# Mutating a nanobody against a DUF3343 protein

The target was a bacterial DUF3343 domain-containing protein.

Target sequence: MPAATDRPAPTGSLLLLFETTHAAMEAEEQIINSGFWCDVVPRPPEVAAALCGLAIEINTADREDVSGILAKAGIEFEPYPRKGEGDA

Starting nanobody, numbered sequentially along the chain: DVQLVESGGGVVQPGGSLRLSCVASGYTSGITSIGWYRQAPGKEREKVAHIFIDGTITYADSAKGRFTISRDESKNTVYLQMNSLRPEDTAAYYCRAFIPYERVEYWGQGTLVTVSS

Co-folded model of the target and the binder:
């Protein structure tokens, strides 16, 4: 009988940045269809340059699998590590 | 709406074996992948193995050749057979299920595996 009732620690999250909205939406579709969680979020305000206004959030633990999915689909992205975003 | 319950964790000596179970209940028909992850104290959670609805299975390098993931869809259960266990396998092991329709993943409470002499 497990005695551990704590919720798992929040997973760290990683943002994926894209040049175009089309690339971001295509990436979301590929990630979800491949069986991984993601969320469409606004691009962080400190990254306001030439990238599109959407980013894709994923679990950091899924970084390798998601990177492979997007590379296979020919979708370029820039990873952007995220800190202190948990609910705690 | 989905509950995942892991079991099978415990304390074993190096070289030993354990079989973890993850039982899914509730609204499970939308699940497209189930995976095992683990998190050792002070480390980030990492992938161990995934099984997908199309039958594809992937393993982290650290698990290849020692761990086997399998699924019994009639029981909504996923197993992780862990052989040749090493002290670095000590961690809390979590089952995760993903439902694309809900855009949600579900996690179990975890089961603790300790490998020590």
């Amino acid at each position: 009988m497990p005695a551990a009732t704590d919720r798992p620690a929040p997973t760290g999250s990683l943002l994926l940045l894209f040049e175009t909205t089309h690339a971001a939406m295509e990436a979301e579709e590929q990630i979800i269809n491949s069986g991984f969680w993601c969320d469409v979020v606004p691009r962080p305000p400190e990254v306001a340059a030439a990238l599109c206004g959407l980013a894709i959030e994923i679990n950091t633990a899924d970084r390798e699998d998601v990177s492979g999915i997007l590379a296979k689909a020919g979708i370029e992205f820039e990873p952007y590590p995220r800190k202190g975003e948990g609910d705690a | 709406d989905v509950q995942l319950v892991e079991s099978g964790g415990g304390v074993v000596q190096p070289g030993g074996s354990l079989r973890l179970s993850c039982v899914a209940s509730g609204y499970t028909s939308g699940i497209t992948s189930i995976g095992w992850y683990r998190q050792a104290p002070g480390k980030e959670r990492e992938k161990v193995a995934h099984i997908f609805i199309d039958g594809t299975i992937t393993y982290a390098d650290s698990a290849k050749g020692r761990f086997t993931i399998s699924r019994d869809e009639s029981k909504n259960t996923v197993y992780l057979q862990m052989n040749s266990l090493r002290p670095e396998d000590t961690a809390a092991y979590y089952c995760r299920a993903f439902i694309p329709y809900e855009r949600v993943e579900y996690w179990g409470q975890g089961t603790l595996v300790t490998v020590s002499s």

Every structure and effect here was predicted by computation, and nothing was measured.

## 1. T32L and F98W

The nanobody's T32, in CDR1, only grazed the target's G35, while F98, in CDR3, packed against target residues I32, G35, F36 and W37. Judged against the parent, here the starting design, T32L with F98W conferred diminished predicted binding. The variant had no reliable pose, so no new contacts could be read. Both side chains grew and either might have crowded the interface. The parent stayed.

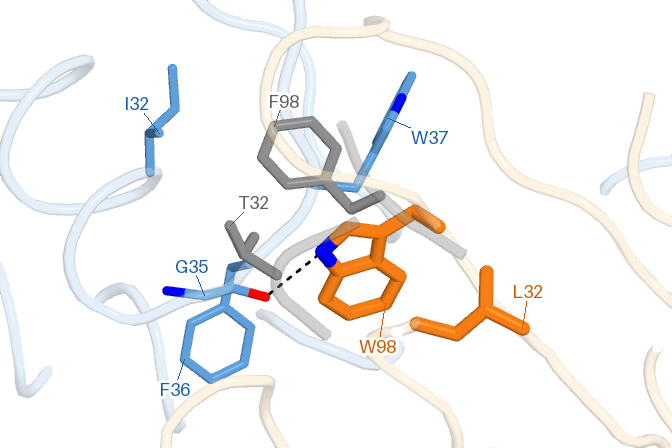
F98W and T32L near target residues I32, G35, F36 and W37, with old side chains in gray, new ones in orange and the target's residues in blue. Only one of the repeated predictions is pictured each time, with dashes for its possible hydrogen bonds; some don't hold up in repeat predictions, and the text doesn't count them.

## 2. F52W and F98D

F52, in CDR2, rested on the target's S34 and F36, and F98 covered the patch from I32 to W37. The bottom line on F52W with F98D was poorer predicted binding. No dependable complex emerged. Aspartate would pay a price for shedding water against a largely nonpolar patch, though the bulkier tryptophan could also have contributed.

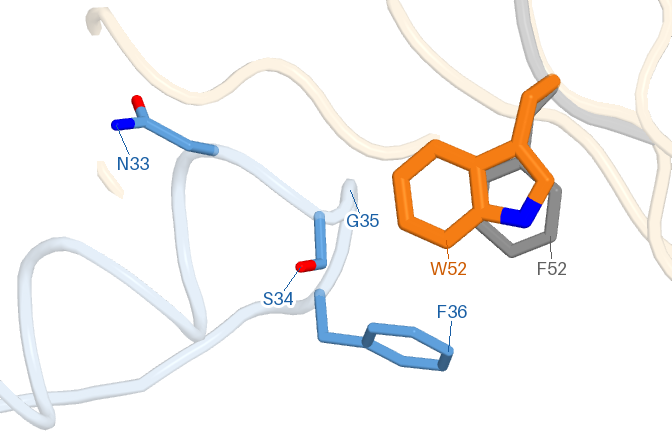
F52W near target residues S34, G35 and F36, with the variant laid onto the parent's pose.

## 3. R103T and E105A

In CDR3, R103 formed a salt bridge with the target's E28 and leaned on I32, while E105 packed on its W37 and hydrogen-bonded to N59. The R103T/E105A variant was expected to bind less tightly than the parent. Its placement was uncertain. Both replacements were short and probably could not reach the old partners, but their effects could not be separated.

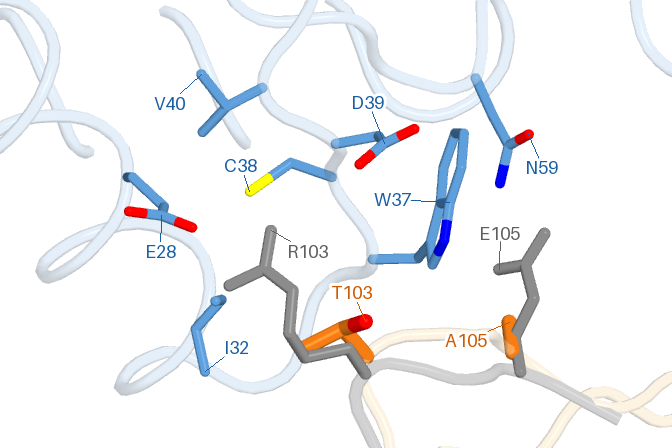
R103T and E105A near target residues E28, I32, W37 and N59, with the variant laid onto the parent's pose.

## 4. F98V

This mutation replaced only the CDR3 ring that lay across the target's I32, G35, F36 and W37. In the predictions, F98V appeared to impair binding, and the nanobody found no convincing pose. Valine is hydrophobic too, so that property alone seemed insufficient. The patch probably needed the reach and flat face of phenylalanine.

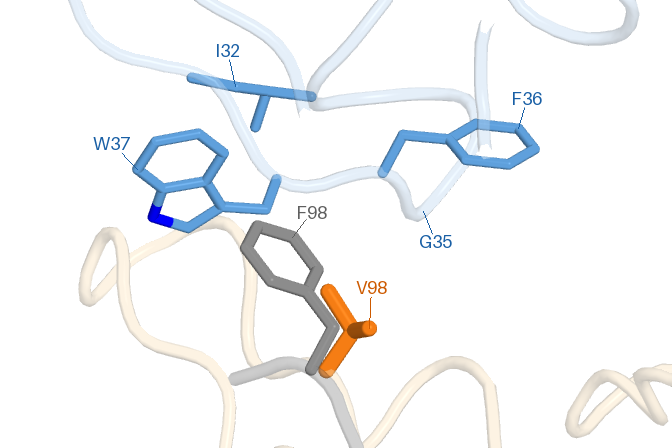
F98V beside target residues I32, G35, F36 and W37.

## 5. F52V

Here valine replaced the CDR2 ring that packed on the target's S34 and F36. Judged against the parent, F52V conferred improved predicted binding. V52 only brushed S34, but the nanobody's H50 now packed on the target's G35 and hydrogen-bonded to its backbone. Removing bulk may have let CDR2 settle closer to that loop. This variant became the parent.

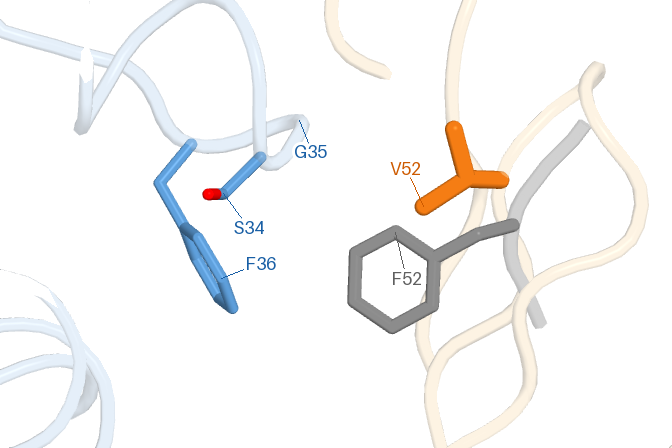
F52V beside target residues S34, G35 and F36.

## 6. S33D

S33, in CDR1, sat against the target's G35 and hydrogen-bonded to its backbone. The bottom line on S33D was much poorer predicted binding, with no trustworthy pose. A serine hydroxyl fits tight spaces and can donate a hydrogen bond. Aspartate is larger, charged and normally only accepts them, which probably suited this close approach to the backbone badly.

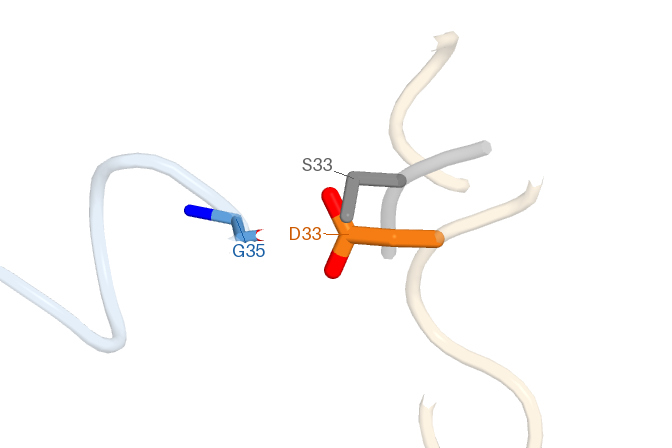
S33D beside the target's G35.

## 7. F98P

Proline took the place of the CDR3 phenylalanine covering the target's I32, G35, F36 and W37. The F98P variant was expected to bind far less tightly than the parent. No clear binding arrangement was found. Besides removing the aromatic surface, proline restricts the backbone and lacks an amide hydrogen, so it may also have distorted CDR3.

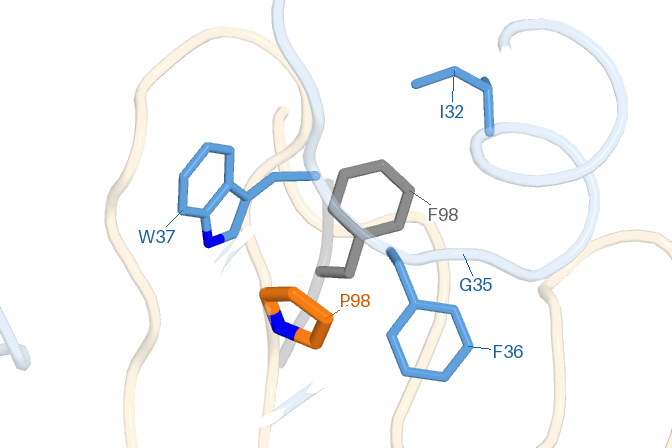
F98P beside target residues I32, G35, F36 and W37.

## 8. E105Q

The nanobody's E105 packed on the target's W37 and hydrogen-bonded to N59, with its negative charge close to the target's D62. E105Q appeared to improve modelled binding. Glutamine kept both the packing and the hydrogen bond. It has nearly the shape of glutamate without the charge, so relief of repulsion from D62 was the likely reason. The mutation was carried forward alongside F52V.

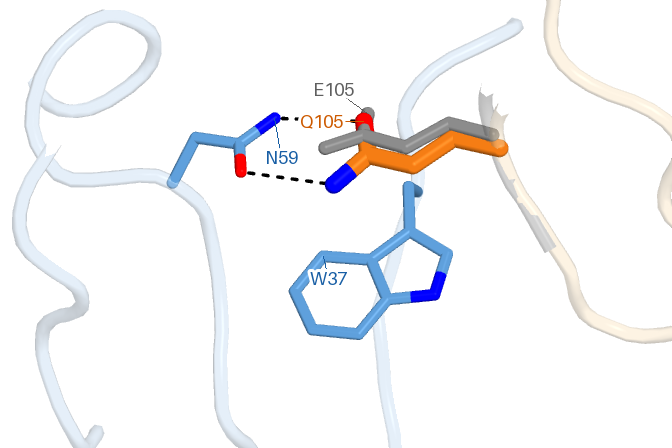
E105Q beside target residues W37 and N59.

## 9. T58K

T58, in CDR2, made only glancing contact with the target's D65. Judged against the parent, T58K conferred essentially no change in predicted binding.

K58 packed on the target's F36 and formed no salt bridge with D65. The nanobody's K47 traded its packing on D65 for F36, H50 switched its hydrogen bond from the backbone of G35 to that of S34, and P100 packed on the target's I32. Gains and losses seemed to cancel, and the parent stayed.

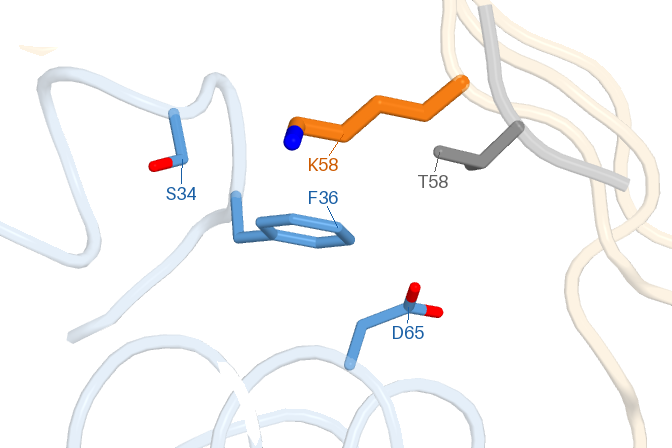
T58K near target residues S34, F36 and D65.

## 10. V52Q, F98Q and R103F

In the parent, V52 skimmed the target's S34 and F98 covered the nonpolar patch. R103 paired with the target's E28 and made a backbone hydrogen bond to W37. The bottom line on this triple mutation was much poorer predicted binding, and the pose could not be trusted. Losing the ring at 98 fitted the earlier results, but the other mutations, including the loss of a partner for E28, could have shared the blame.

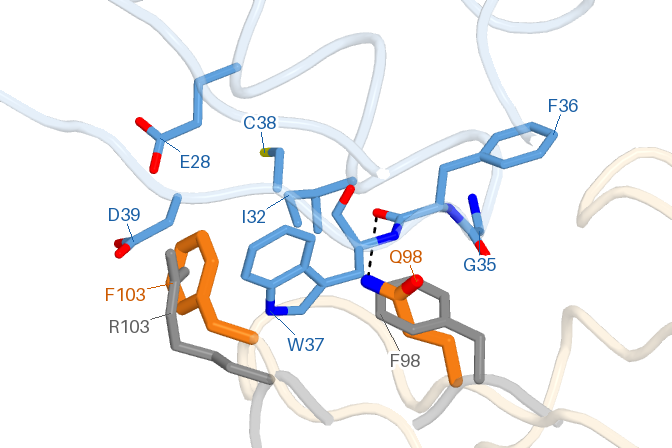
F98Q and R103F near target residues E28, I32, F36 and W37.

## 11. R103Q

This mutation changed only the CDR3 arginine, with its salt bridge to the target's E28 and backbone hydrogen bond to W37. The R103Q variant was expected to bind about as well as the parent. Glutamine hydrogen-bonded to E28, and the backbone bond remained. A long polar side chain apparently sufficed here without a positive charge. With nothing gained, the parent kept R103.

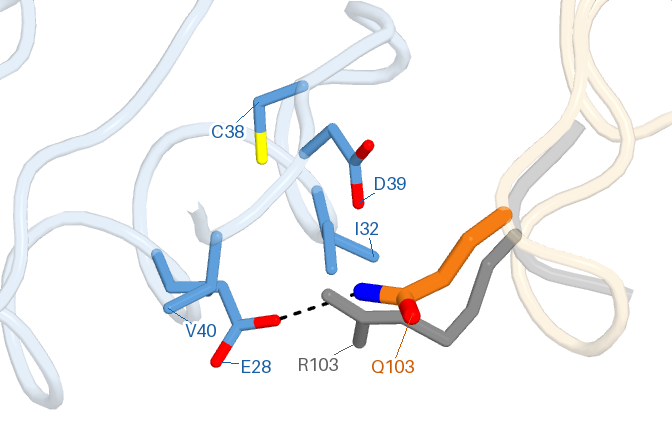
R103Q near target residues E28 and I32.

## 12. F98W, R103G and V104Y

All three sites lay in CDR3: F98 on the target's nonpolar patch, R103 paired with its E28, and V104 just touching its W37. Together, the mutations appeared to impair modelled binding severely. The complex was too uncertain to give contacts. Larger rings may have crowded the site, or glycine may have loosened the loop while giving up E28. No single cause could be picked out.

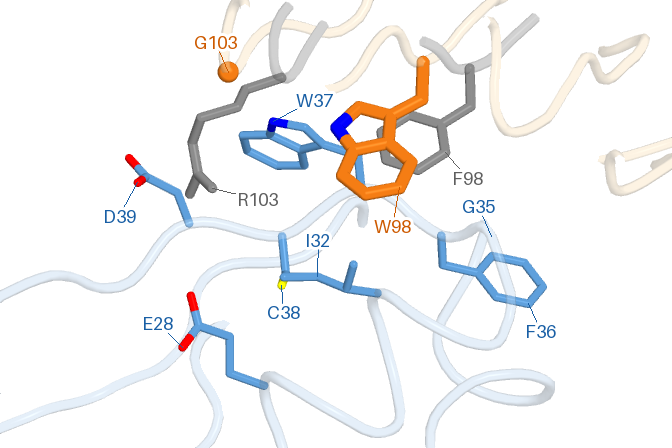
F98W and R103G near target residues E28, I32, F36 and W37.

## 13. F98R, V104Y and Q105A

The nanobody's F98, V104 and Q105 all met the target's W37, V104 only lightly, and Q105 also hydrogen-bonded to N59. Judged against the parent, the three mutations conferred greatly diminished predicted binding. There was no credible pose. Putting a charge on the nonpolar patch and removing the partner for N59 were both plausible causes, and the tyrosine's role was unknown.

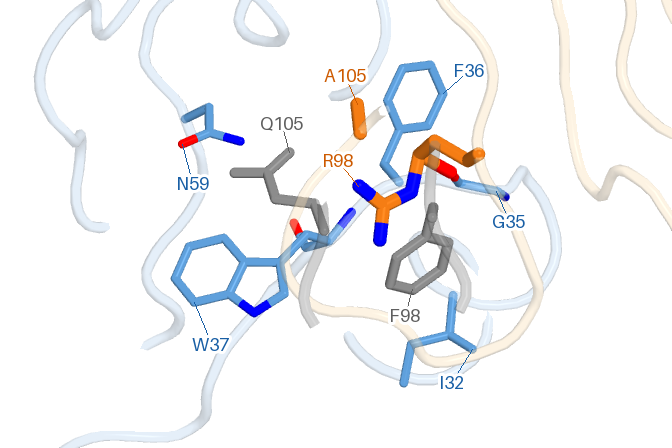
F98R and Q105A near target residues I32, F36, W37 and N59.

## 14. I53N, R96H and R103K

I53, in CDR2, had no steady contact with the target. In CDR3, R96 hydrogen-bonded to the backbone of the target's G35, and R103 engaged E28 and W37. The bottom line on this combination was improved predicted binding.

N53 still made no steady contact, H96 just reached the target's W37 and N59, and K103 only grazed E28 and W37. These lighter contacts did not explain the gain, and no single mutation could be credited. All three joined the parent.

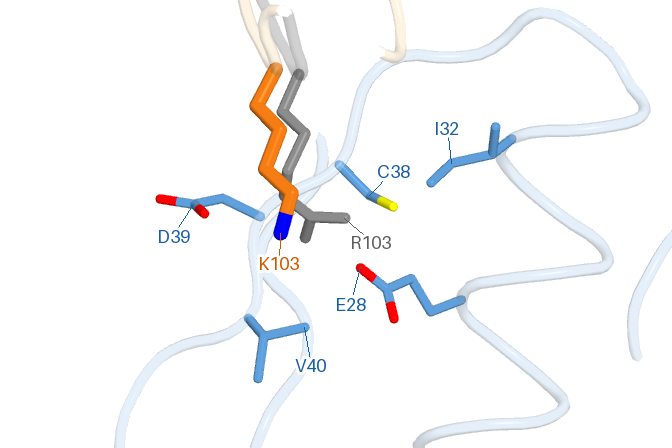
R103K near target residues E28 and I32.

## 15. Q105L and Y106D

Q105 packed on the target's W37 and hydrogen-bonded to N59, while its CDR3 neighbor Y106 had no lasting target contact. The Q105L/Y106D variant was expected to bind far less tightly than the parent.

L105 packed on W37 and N59 without the hydrogen bond, and D106 stayed clear of the target. The pose shifted, bringing the nanobody's P100 and Y101 onto the target's I32 and giving E102 a backbone hydrogen bond to W37. These additions apparently did not compensate. The lost bond to N59 was a plausible cause, though this pair could not establish it.

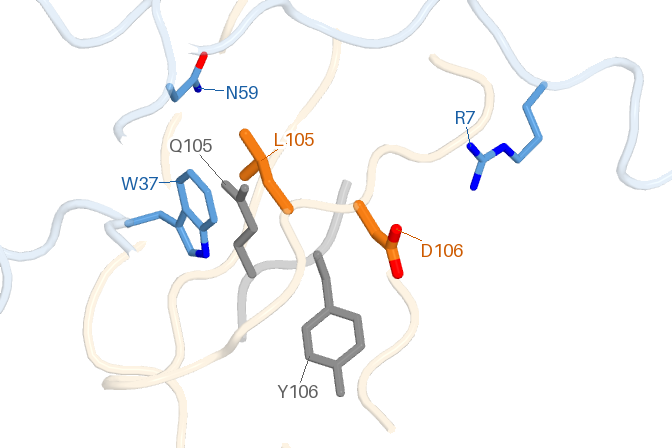
Q105L and Y106D near target residues R7, W37 and N59, with the parent laid onto the variant's pose.

## 16. Q105I

This time the glutamine touching the target's W37 and N59 was replaced alone. Q105I appeared to impair modelled binding severely. Isoleucine still packed on W37 but could not hydrogen-bond to N59, suggesting that the polar tip mattered. The nanobody's K47 also gained packing on the target's F36, and H50 moved its hydrogen bond from G35 to S34. Those shifts had come with T58K at no net cost, making them less likely culprits.

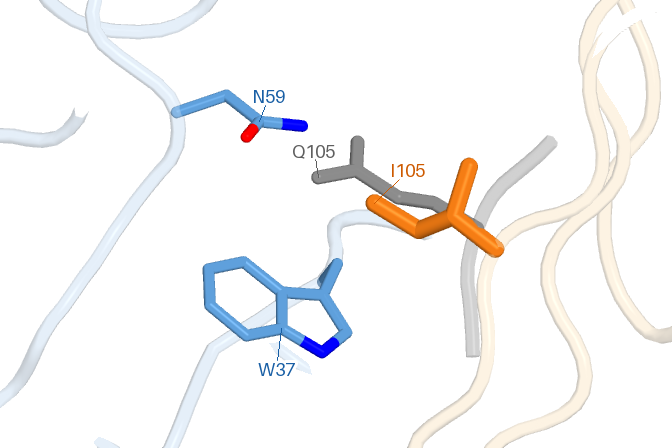
Q105I beside target residues W37 and N59.

## 17. P100A and V104R

Both CDR3 residues made only light contact, P100 with the target's I32 and V104 with its W37. Judged against the parent, P100A with V104R conferred improved predicted binding.

A100 still skimmed I32, and R104 brushed the target's D6 and W37. The pose shifted, and the nanobody's V52 now packed on G35. Removing proline may have let the loop relax, or arginine may have been drawn toward the acidic D6, although no salt bridge appeared. Neither was tested alone, and both were carried forward.

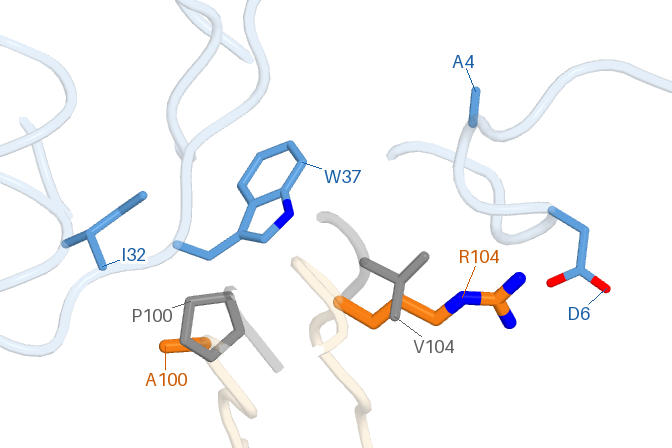
V104R and P100A near target residues D6, I32 and W37.

## 18. Y106D

Y106, at the end of CDR3, still had no steady contact with the target. The bottom line on Y106D alone was that predicted binding was essentially unaffected. The pose shifted, but aspartate found no steady partner either. This hinted that Q105L had driven the loss when the two were combined, albeit on an earlier parent. Y106 was retained.

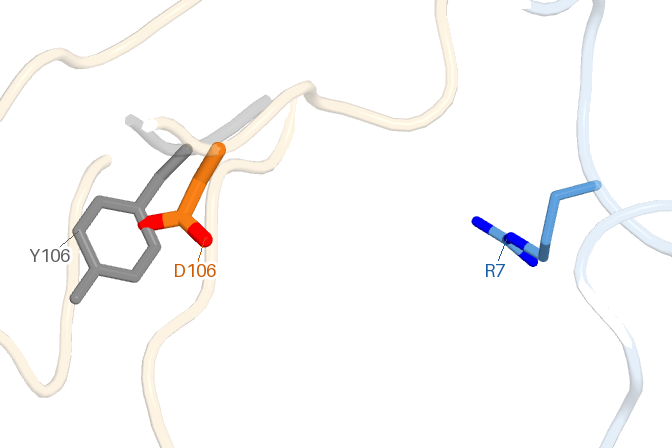
Y106D near the target's R7.

## 19. Q105L

In this parent, Q105 packed on the target's W37, hydrogen-bonded to N59 and made a backbone hydrogen bond to R7. The Q105L variant was expected to bind far less tightly than the parent.

Leucine kept only the packing on W37. The nanobody's K47 picked up the target's F36, K103 made a backbone hydrogen bond to W37, and H50 again swapped G35 for S34. As with isoleucine, nonpolar packing seemed unable to replace the bond to N59, and the parent stayed.

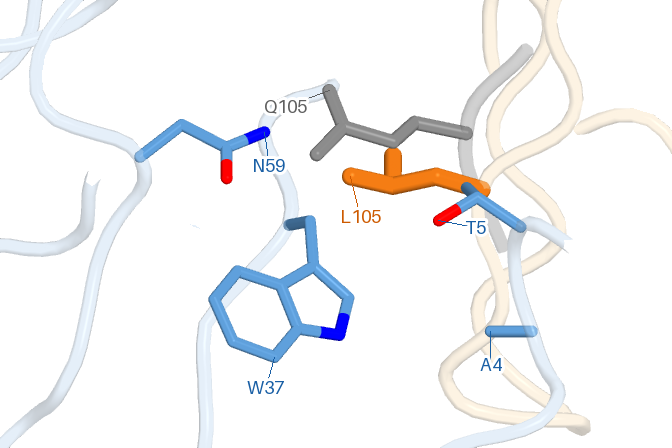
Q105L near target residues W37 and N59.

## The best design

Variant 17 was the best overall, carrying F52V, I53N, R96H, P100A, R103K, V104R and E105Q. It was predicted to bind far better than the starting nanobody, with a confidently modelled interface.

Final sequence: DVQLVESGGGVVQPGGSLRLSCVASGYTSGITSIGWYRQAPGKEREKVAHIVNDGTITYADSAKGRFTISRDESKNTVYLQMNSLRPEDTAAYYCHAFIAYEKRQYWGQGTLVTVSS

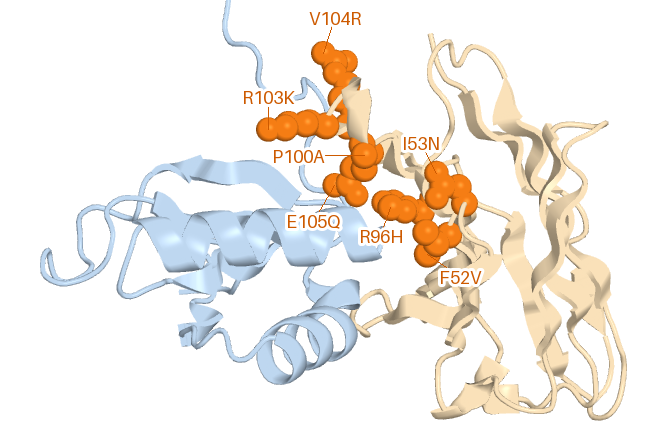
The final complex, with the target in pale blue, the nanobody in pale orange and side chains that differ from the start as orange spheres.

## What this target wants

The predictions favored a close fit around the target's G35, F36 and W37. The nanobody's F98 covered these residues and I32, and every variant that replaced it fared worse, although only valine and proline were tested alone. S33 and H50 hydrogen-bonded to the backbone of G35, and the smaller valine was preferred to phenylalanine at nearby position 52.

At nanobody position 105, the predictions favored neutral, polar glutamine, which could pack on W37 and bond to N59 without repelling D62. Position 103 seemed to suit a long polar side chain facing the target's E28. Arginine and glutamine performed alike, and lysine formed a salt bridge there in the final model.

The framework contributed too, with Y37 on the target's A61 and D62, K47 paired with D65, and W107 on P10, though these positions were never varied. N53, H96, A100 and R104 were supported only as parts of combinations.

The predictions argued against replacing F98, putting aspartate at 33, restoring the negative charge at 105, or trading that position's hydrogen bond for leucine or isoleucine.